# Substitutions in a minibinder against a Ruminococcus VRR-NUC domain-containing protein

The target is a VRR-NUC domain-containing protein from Ruminococcus.

Target sequence: MDDEKQVERYLCRCVRRIGGRAYKWTSPGCRGVPDRLVFFPGGGIVPVELKAPGRKGNLSKSQQLQIKRLAAVGTKVYVLSTQEEVDKFMQKHITAYGLPE

Starting binder sequence: GLSDAERRRRYLEALDDEEVDRDMLAFAEEHFSKRKQRVLREFVRKAKALVKAIRAGKFKSASEAMRAMAELLMNTLAAFAQ

Backbone model:
């Protein structure tokens, strides 16, 4: 679990296991937007940015700007780079939405 | 690998995927409030229109298209939060 694709695949598996979906929202030339919108069966929609382990601090200027703009409108973007971070993210939202584990 | 042009072509094809849109809306019908369902339907409609505009060359640059996509996502997420 040591690159961005592996973390992304792990997130998608974890989300699907609880009945959620991790939809890819991207377009050509679109920089700084979150990689995934995670849909939870409890009604949650949570934007997630994925980075390889050890590269979490390597957000581009464009990514940093978009995260700041989303925070200004009340939307937290989760930046995840390890299996452990995905596990914590999943547990937090499973608890928040009352989902069975 | 693939050339940049080929990657962008495949990318636009993936974005214009009616099966993904249908799955997303079906999920919302099962799990989201009617208000969130309405917000999501508007997102899907606007995203399709934006992809069509990008393919038609309505944007001067990749940066301009990126800003439009980011604004659509920001507005949608804000509507979900409220």
């Amino acid at each position: 679990m040591d690159d961005e694709k592996q973390v992304e695949r792990y997130l998608c598996r974890c989300v699907r296991r609880i009945g959620g979906r991790a939809y890819k929202w991207t377009s050509p030339g679109c920089r700084g937007v979150p990689d995934r919108l995670v849909f939870f069966p409890g009604g949650g929609i949570v934007p997630v940015e994925l980075k390889a382990p050890g590269r979490k601090g390597n957000l581009s200027k464009s990514q940093q700007l978009q995260i700041k703009r989303l925070a200004a409108v009340g939307t937290k973007v989760y930046v995840l780079s390890t299996q452990e971070e995905v596990d914590k993210f999943m547990q937090k939202h499973i608890t928040a939405y009352g989902l069975p584990e | 690998g693939l050339s940049d042009a080929e990657r962008r072509r495949r990318y636009l094809e993936a974005l214009d995927d009616e099966e993904v849109d249908r799955d997303m809306l079906a999920f919302a019908e099962e799990h989201f409030s009617k208000r969130k369902q309405r917000v999501l339907r508007e997102f899907v409609r606007k995203a399709k229109a934006l992809v069509k505009a990008i393919r038609a060359g309505k944007f001067k640059s990749a940066s301009e298209a990126m800003r439009a996509m980011a604004e659509l996502l920001m507005n949608t997420l804000a509507a979900f939060a409220q």

All structures and effects on binding described here are computed, not measured.

## Trial 1: p.Tyr11Ser and p.Leu77Trp

In the starting binder, which is the first baseline, Tyr11 on helix 1 rests against the target's Thr26–Pro28 loop, and Leu77 on helix 4 meets target Leu37, Pro47 and Leu70. With serine and tryptophan in their respective places, computed binding goes down sharply. No reliable binding arrangement emerges. Lost loop contact, crowding by tryptophan, or both may be responsible.

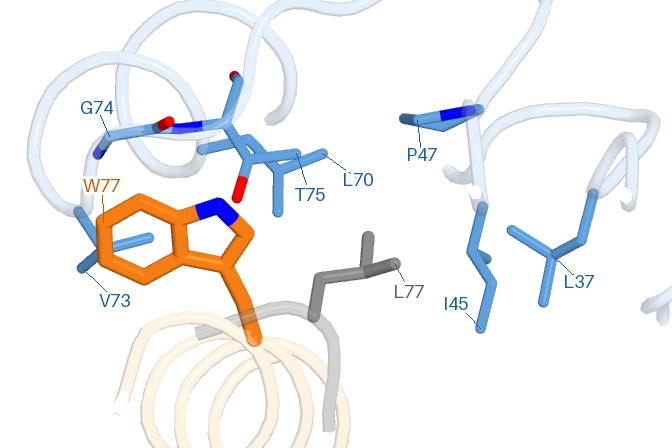
Substitution p.Leu77Trp overlaid on the baseline pose near target Leu37, Pro47 and Leu70, with the old side chain gray, the new one orange and target residues blue. In every panel, a dashed line is a polar contact in that particular model; the description keeps to bonds found in a majority of the models.

## Trial 2: p.Phe27Leu and p.Phe80Ala

Two binder rings are removed: Phe27 on helix 2, which covers target Gly20, Arg21 and Phe39–Pro41, and Phe80 on helix 4, which touches target Ile45. The variant underperforms in silico. It docks differently, with Leu27 against target Arg9 and Tyr10 and Ala80 lacking a stable partner. One or both rings probably help to set the original orientation.

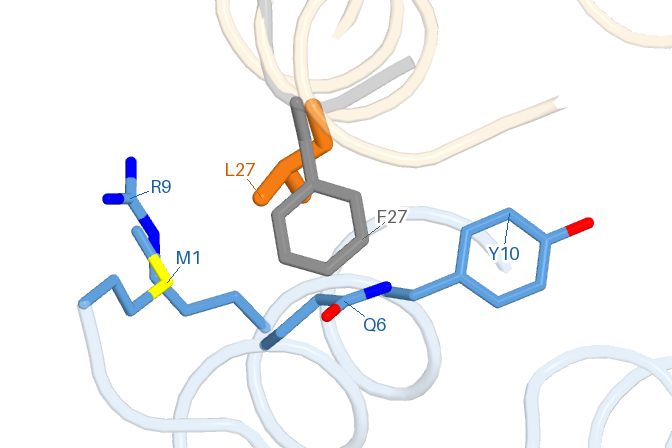
Substitution p.Phe27Leu near target Arg9 and Tyr10, with the baseline overlaid on the variant's pose.

## Trial 3: p.Phe27Thr

Binder Phe27 now changes alone, giving up its place against target Arg21, Phe39 and their neighbours to a small, polar threonine. The predicted effect is strongly negative, and the binder cannot be placed with confidence. Threonine is presumably too short to cover the surface that the ring spans.

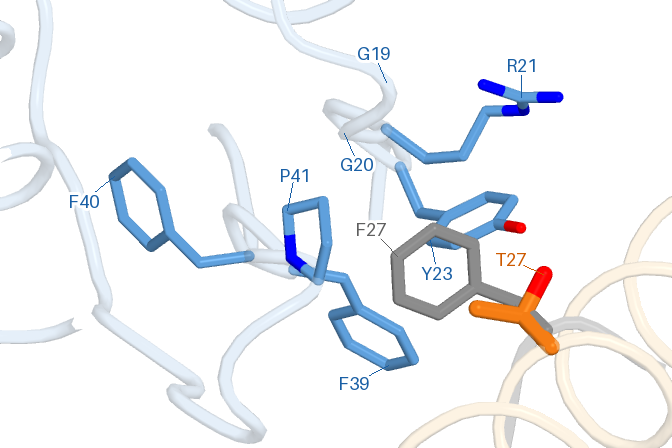
Substitution p.Phe27Thr on the baseline pose, beside target Arg21, Phe39 and Pro41.

## Trial 4: p.Leu15Phe and p.Phe27Ile

Leu15 on binder helix 1, which only grazes target Thr26, becomes phenylalanine, while isoleucine replaces Phe27 at the target's Arg21 and Phe39 patch. Computed binding goes down steeply, leaving no dependable pose. A branched aliphatic group may be a poor replacement for a flat ring, although the added bulk at position 15 could also contribute.

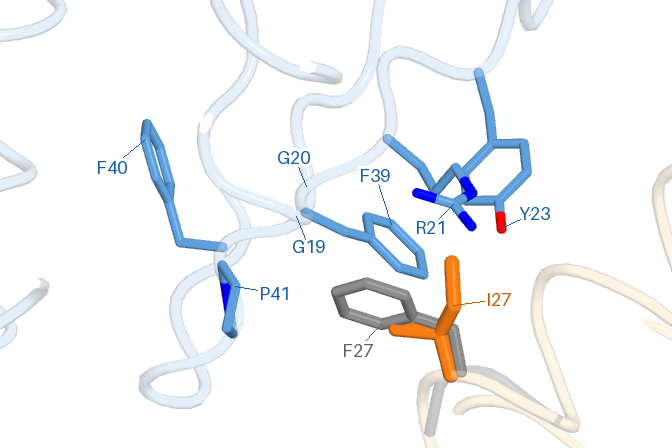
Target Arg21, Phe39 and Pro41 around p.Phe27Ile, overlaid on the baseline pose.

## Trial 5: p.Arg8Lys and p.Phe27Tyr

Arg8 on binder helix 1, in marginal contact with target Pro28, keeps its charge as lysine. The Phe27 ring, lying against target Arg21 and Phe39, gains a hydroxyl. This pair underperforms by a wide margin in silico, and its placement is uncertain. The contacts offer no explanation, and neither substitution can be blamed separately.

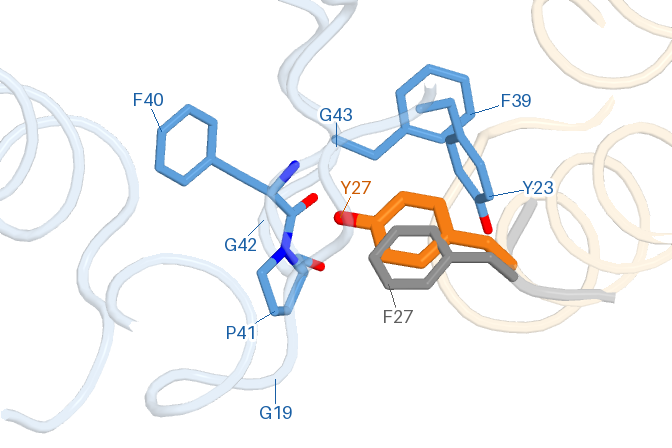
Substitution p.Phe27Tyr on the baseline pose, near target Gly19, Tyr23 and Phe39.

## Trial 6: p.Lys36Leu

Lys36 on binder helix 3 donates a hydrogen bond to the backbone of target Gly43. Replacing it with leucine has a large negative predicted effect, with no well-defined complex. Leucine's side chain cannot make that bond, which suggests that a polar contact matters at this edge of the target strand.

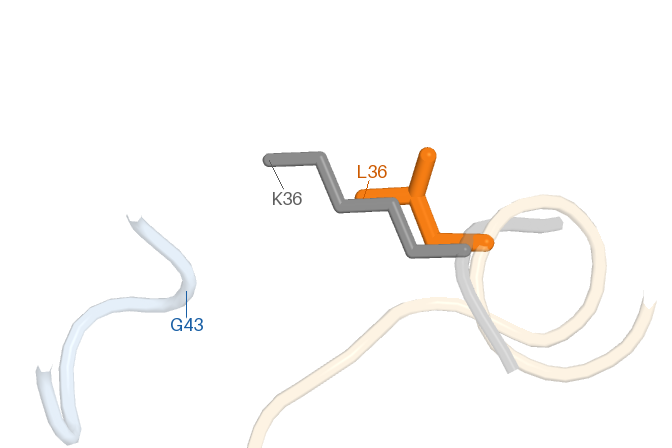
Target Gly43 and p.Lys36Leu, overlaid on the baseline pose.

## Trial 7: p.Val20Gln and p.Met74His

Polar side chains replace Val20 on binder helix 2, which brushes target Tyr23, and Met74 on helix 4, which leans on target Leu70. Computed binding goes up, and both substitutions enter the baseline.

Gln20 lies against target Tyr23 and hydrogen-bonds to the backbone of Lys24. His74 keeps the contact with target Leu70 and adds a hydrogen bond to Arg69, while binder Phe80 gains contact with target Gly44. Either new hydrogen bond could underlie the gain.

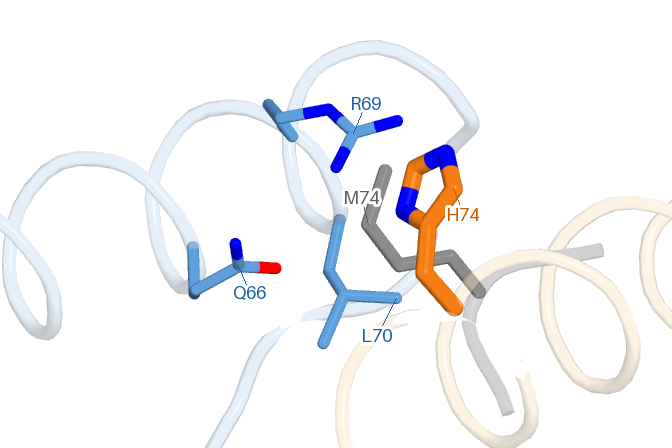
Substitution p.Met74His with target Gln66, Arg69 and Leu70.

## Trial 8: p.Ala14Trp and p.Met24Gly

Ala14 on binder helix 1, which has no persistent target contact, becomes tryptophan. Met24 on helix 2, seated against target Tyr23 and Phe39, becomes glycine. The predicted effect is heavily negative, and no trustworthy pose results. Glycine removes hydrophobic packing and tends to destabilize helices, while tryptophan may be too large for its site.

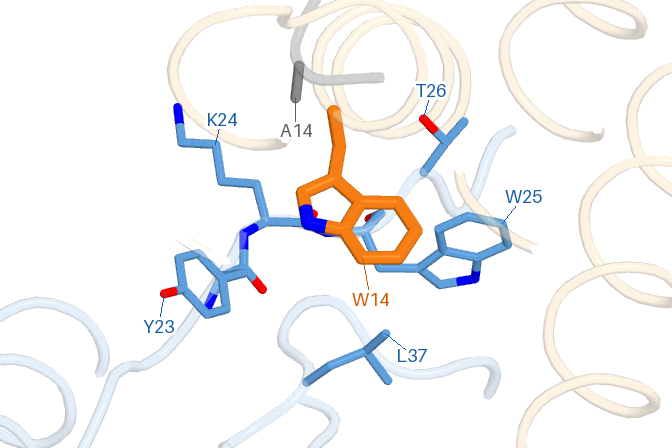
Substitution p.Ala14Trp on the baseline pose, near target Lys24, Trp25 and Thr26.

## Trial 9: p.Met66Glu and p.Met69Ala

On binder helix 4, glutamate replaces Met66, which touches target Pro28 and Cys30, and alanine replaces Met69, which in this baseline only skims target Trp25. Computed binding is essentially unchanged, and neither substitution is kept.

Glu66 still reaches target Cys30, Ala69 remains at the fringe of target Trp25, and binder His74 picks up target Val73. Neither methionine appears essential in this background.

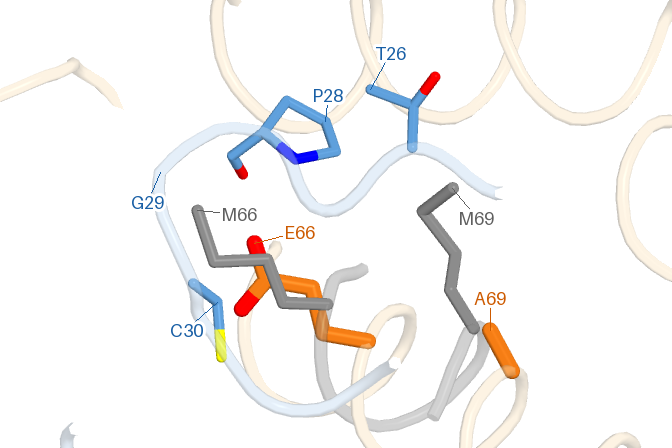
Substitutions p.Met66Glu and p.Met69Ala beside target Thr26, Pro28 and Cys30.

## Trial 10: p.Ala14Val

Binder Ala14, still without a steady partner on the target, is enlarged to valine. The variant outperforms the baseline in silico and replaces it. Val14 settles against target Trp25 and Thr26, so its additional methyl groups probably fill space that alanine leaves empty.

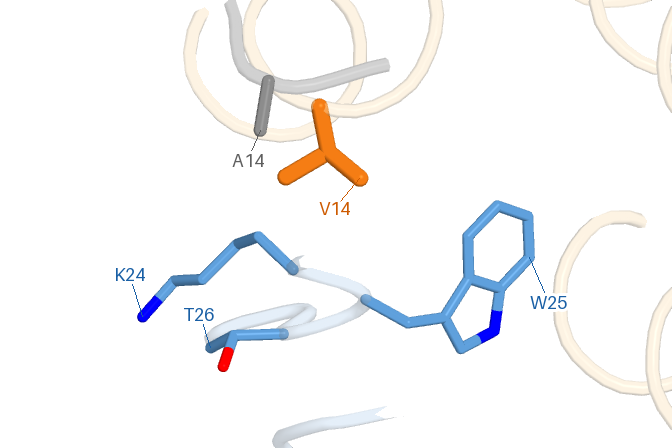
Target Lys24, Trp25 and Thr26 around p.Ala14Val.

## Trial 11: p.Val14Tyr and p.Phe32Leu

Tyrosine replaces binder Val14 beside target Trp25 and Thr26. Leucine replaces Phe32, which reaches target Phe39, Gly43 and Ile45 from the loop after binder helix 2. Computed binding goes down markedly.

Tyr14 hydrogen-bonds to the backbone of target Trp25 and extends to Ser27, and Leu32 keeps the old partners. Elsewhere, binder Leu15 loses target Trp25, binder Leu73 trades target Pro34 and Leu37 for Val33, and binder His74 bonds to target Gln66. Tyrosine may disturb the neighbouring packing, or leucine may fill its site less completely.

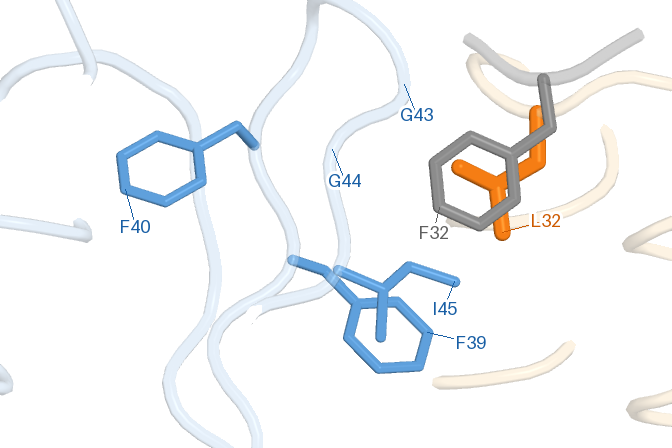
Substitution p.Phe32Leu with target Phe39, Gly43 and Ile45.

## Trial 12: p.Phe27Tyr and p.His74Phe

Binder Phe27, spanning target Gly20, Arg21 and Phe39–Pro41, becomes tyrosine, and His74, now simply resting on target Arg69, becomes phenylalanine. The predicted effect is positive, and both are carried forward.

Tyr27 hydrogen-bonds to the backbone of target Gly19 while keeping Gly20, Arg21 and Phe39. Phe74 covers Arg69, Leu70 and Val73 of the target helix, a largely nonpolar surface that plausibly suits it. Binder Arg10 gains a hydrogen bond to the backbone of target Arg31, and binder Glu13 and Asp17 engage target Lys24, although helix 4 loses contacts with target Pro34 and Pro47. The contrast with trial 5 suggests that the outcome with Tyr27 depends on the accompanying residues.

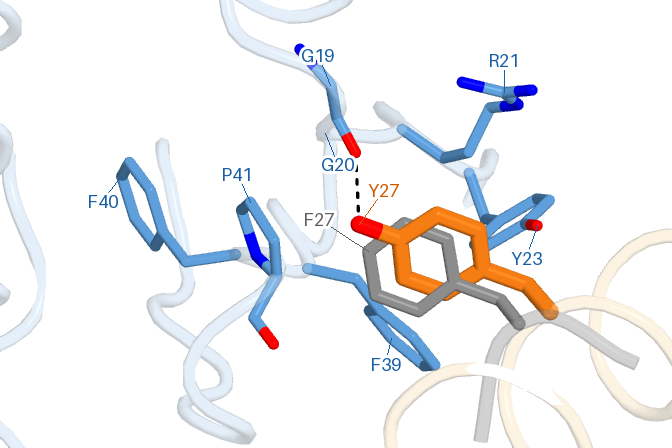
Substitution p.Phe27Tyr among target Gly19, Gly20, Arg21 and Phe39.

## Trial 13: p.Phe43Ile and p.Phe80Asp

Isoleucine replaces Phe43 on binder helix 3, a partner of target Trp25, and aspartate replaces Phe80 next to target Ile45. In silico, the variant underperforms severely. It adopts another pose, with Ile43 on target Arg17 and Asp80 making no lasting contact. Lost aromatic packing and a charge facing a hydrophobic patch are both plausible causes.

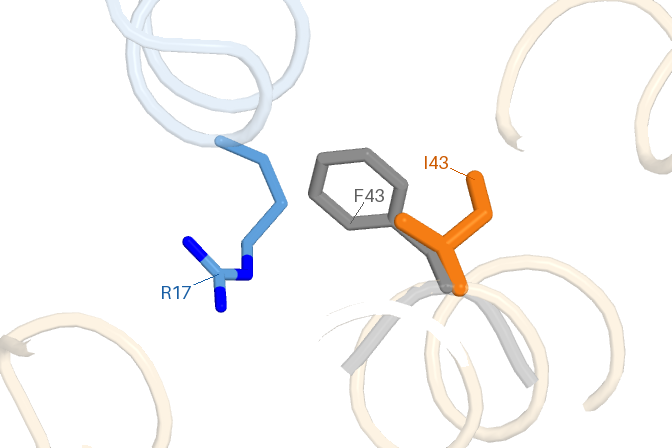
Substitution p.Phe43Ile near target Arg17, with the baseline overlaid on the variant's pose.

## Trial 14: p.Tyr11Arg and p.Asp17Ile

Binder Tyr11, in contact with target Thr26, becomes arginine. Asp17, which forms a salt bridge to target Lys24 from the loop after binder helix 1, becomes isoleucine. Computed binding goes down by a large amount.

Neither new residue holds a target contact, and the pose shifts. Binder Arg10 and Glu13 lose hydrogen bonds, and Val14 leaves target Trp25. Removing the ring, the salt bridge or both seems to loosen helix 1 from the target.

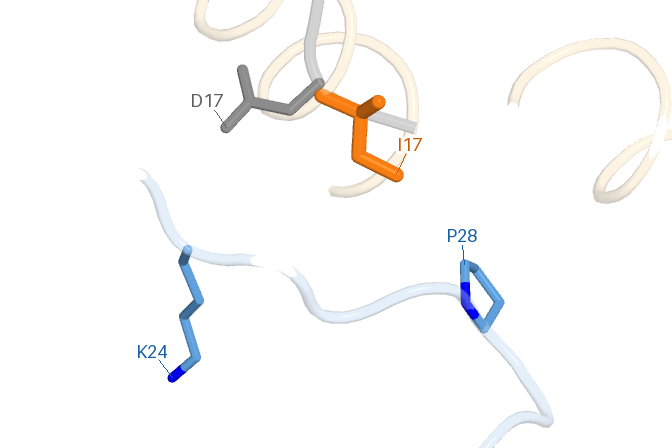
Substitution p.Asp17Ile with target Lys24 and Pro28.

## Trial 15: p.Tyr11His

Here only binder Tyr11 changes, putting a smaller, more polar ring beside target Thr26. The predicted effect is negative. His11 makes only glancing contact with target Ser27 and Pro28, and the binder shifts. Some contacts form elsewhere, but its Arg10 and Glu13 again lose hydrogen bonds, suggesting that tyrosine helps to position helix 1.

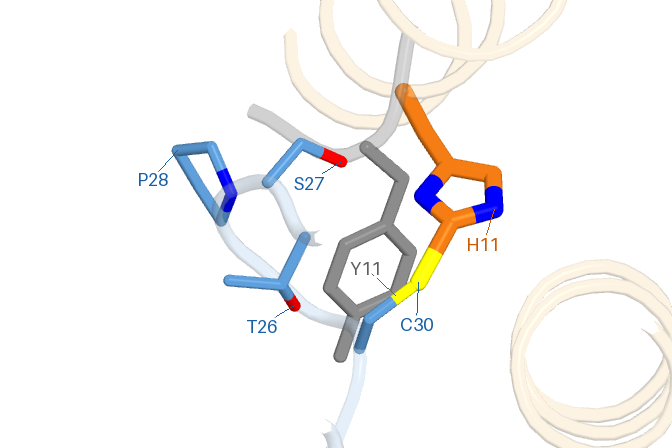
Target Thr26, Ser27 and Pro28 beside p.Tyr11His.

## Trial 16: p.Gln20Trp

Binder Gln20 lies along target Tyr23 and Lys24 and hydrogen-bonds to the latter's backbone. With tryptophan there, the design greatly underperforms in silico and has no reliable placement. The rigid indole probably cannot fit the space or reproduce the amide's bonding geometry.

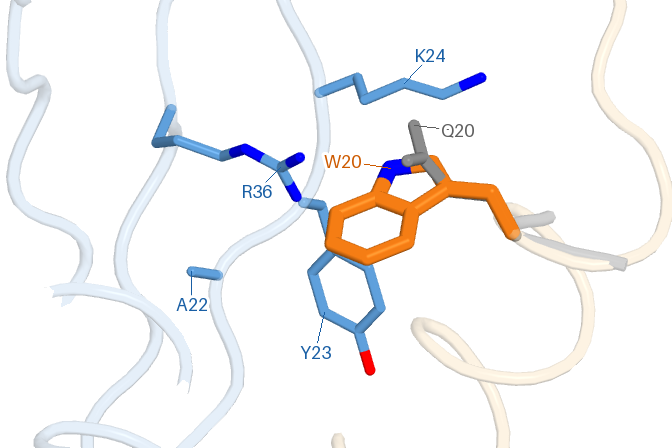
Substitution p.Gln20Trp on the baseline pose, near target Tyr23, Lys24 and Arg36.

## The resulting design and the target's preferences

The best design is that of trial 12, which far outperforms the starting binder in silico. Relative to the start, it carries p.Ala14Val, p.Val20Gln, p.Phe27Tyr and p.Met74Phe.

Final binder sequence: GLSDAERRRRYLEVLDDEEQDRDMLAYAEEHFSKRKQRVLREFVRKAKALVKAIRAGKFKSASEAMRAMAELLFNTLAAFAQ

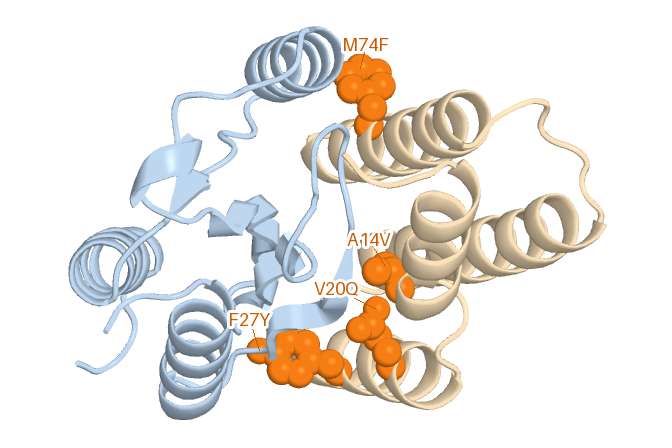
The final complex, with the target pale blue, the binder pale orange and the side chains that differ from the start as orange spheres.

The predictions favor a broad hydrophobic face. Binder Met24, Tyr27, Phe32 and Leu40 gather around target Phe39, while binder Val14, Phe43 and Leu73 meet target Trp25. Binder Phe74, Leu77 and Phe80 cover the surface formed by target Ile45, Leu70 and Val73. Single substitutions support a compact nonpolar group at position 14, tyrosine at 11 and an aromatic ring at 27. The gains with Gln20, Tyr27 and Phe74 come only from paired substitutions, so their individual shares are unknown.

Around this face, the favored design makes polar contacts. Binder Gln20 and Lys36 bond to the target backbone, and binder Asp17, Asp23 and Glu71 pair with target Lys24, Arg21 and Arg69, respectively, although the last two pairs are untested. Binder positions 66 and 69 appear tolerant of change.

The predictions disfavor removing the ring at binder position 27 or replacing the polar side chains at 20 and 36 with hydrophobic ones. Less directly, paired trials argue against large aromatics at 14 and 77, glycine at 24, loss of the acid at 17, and loss of the rings at 32, 43 and 80.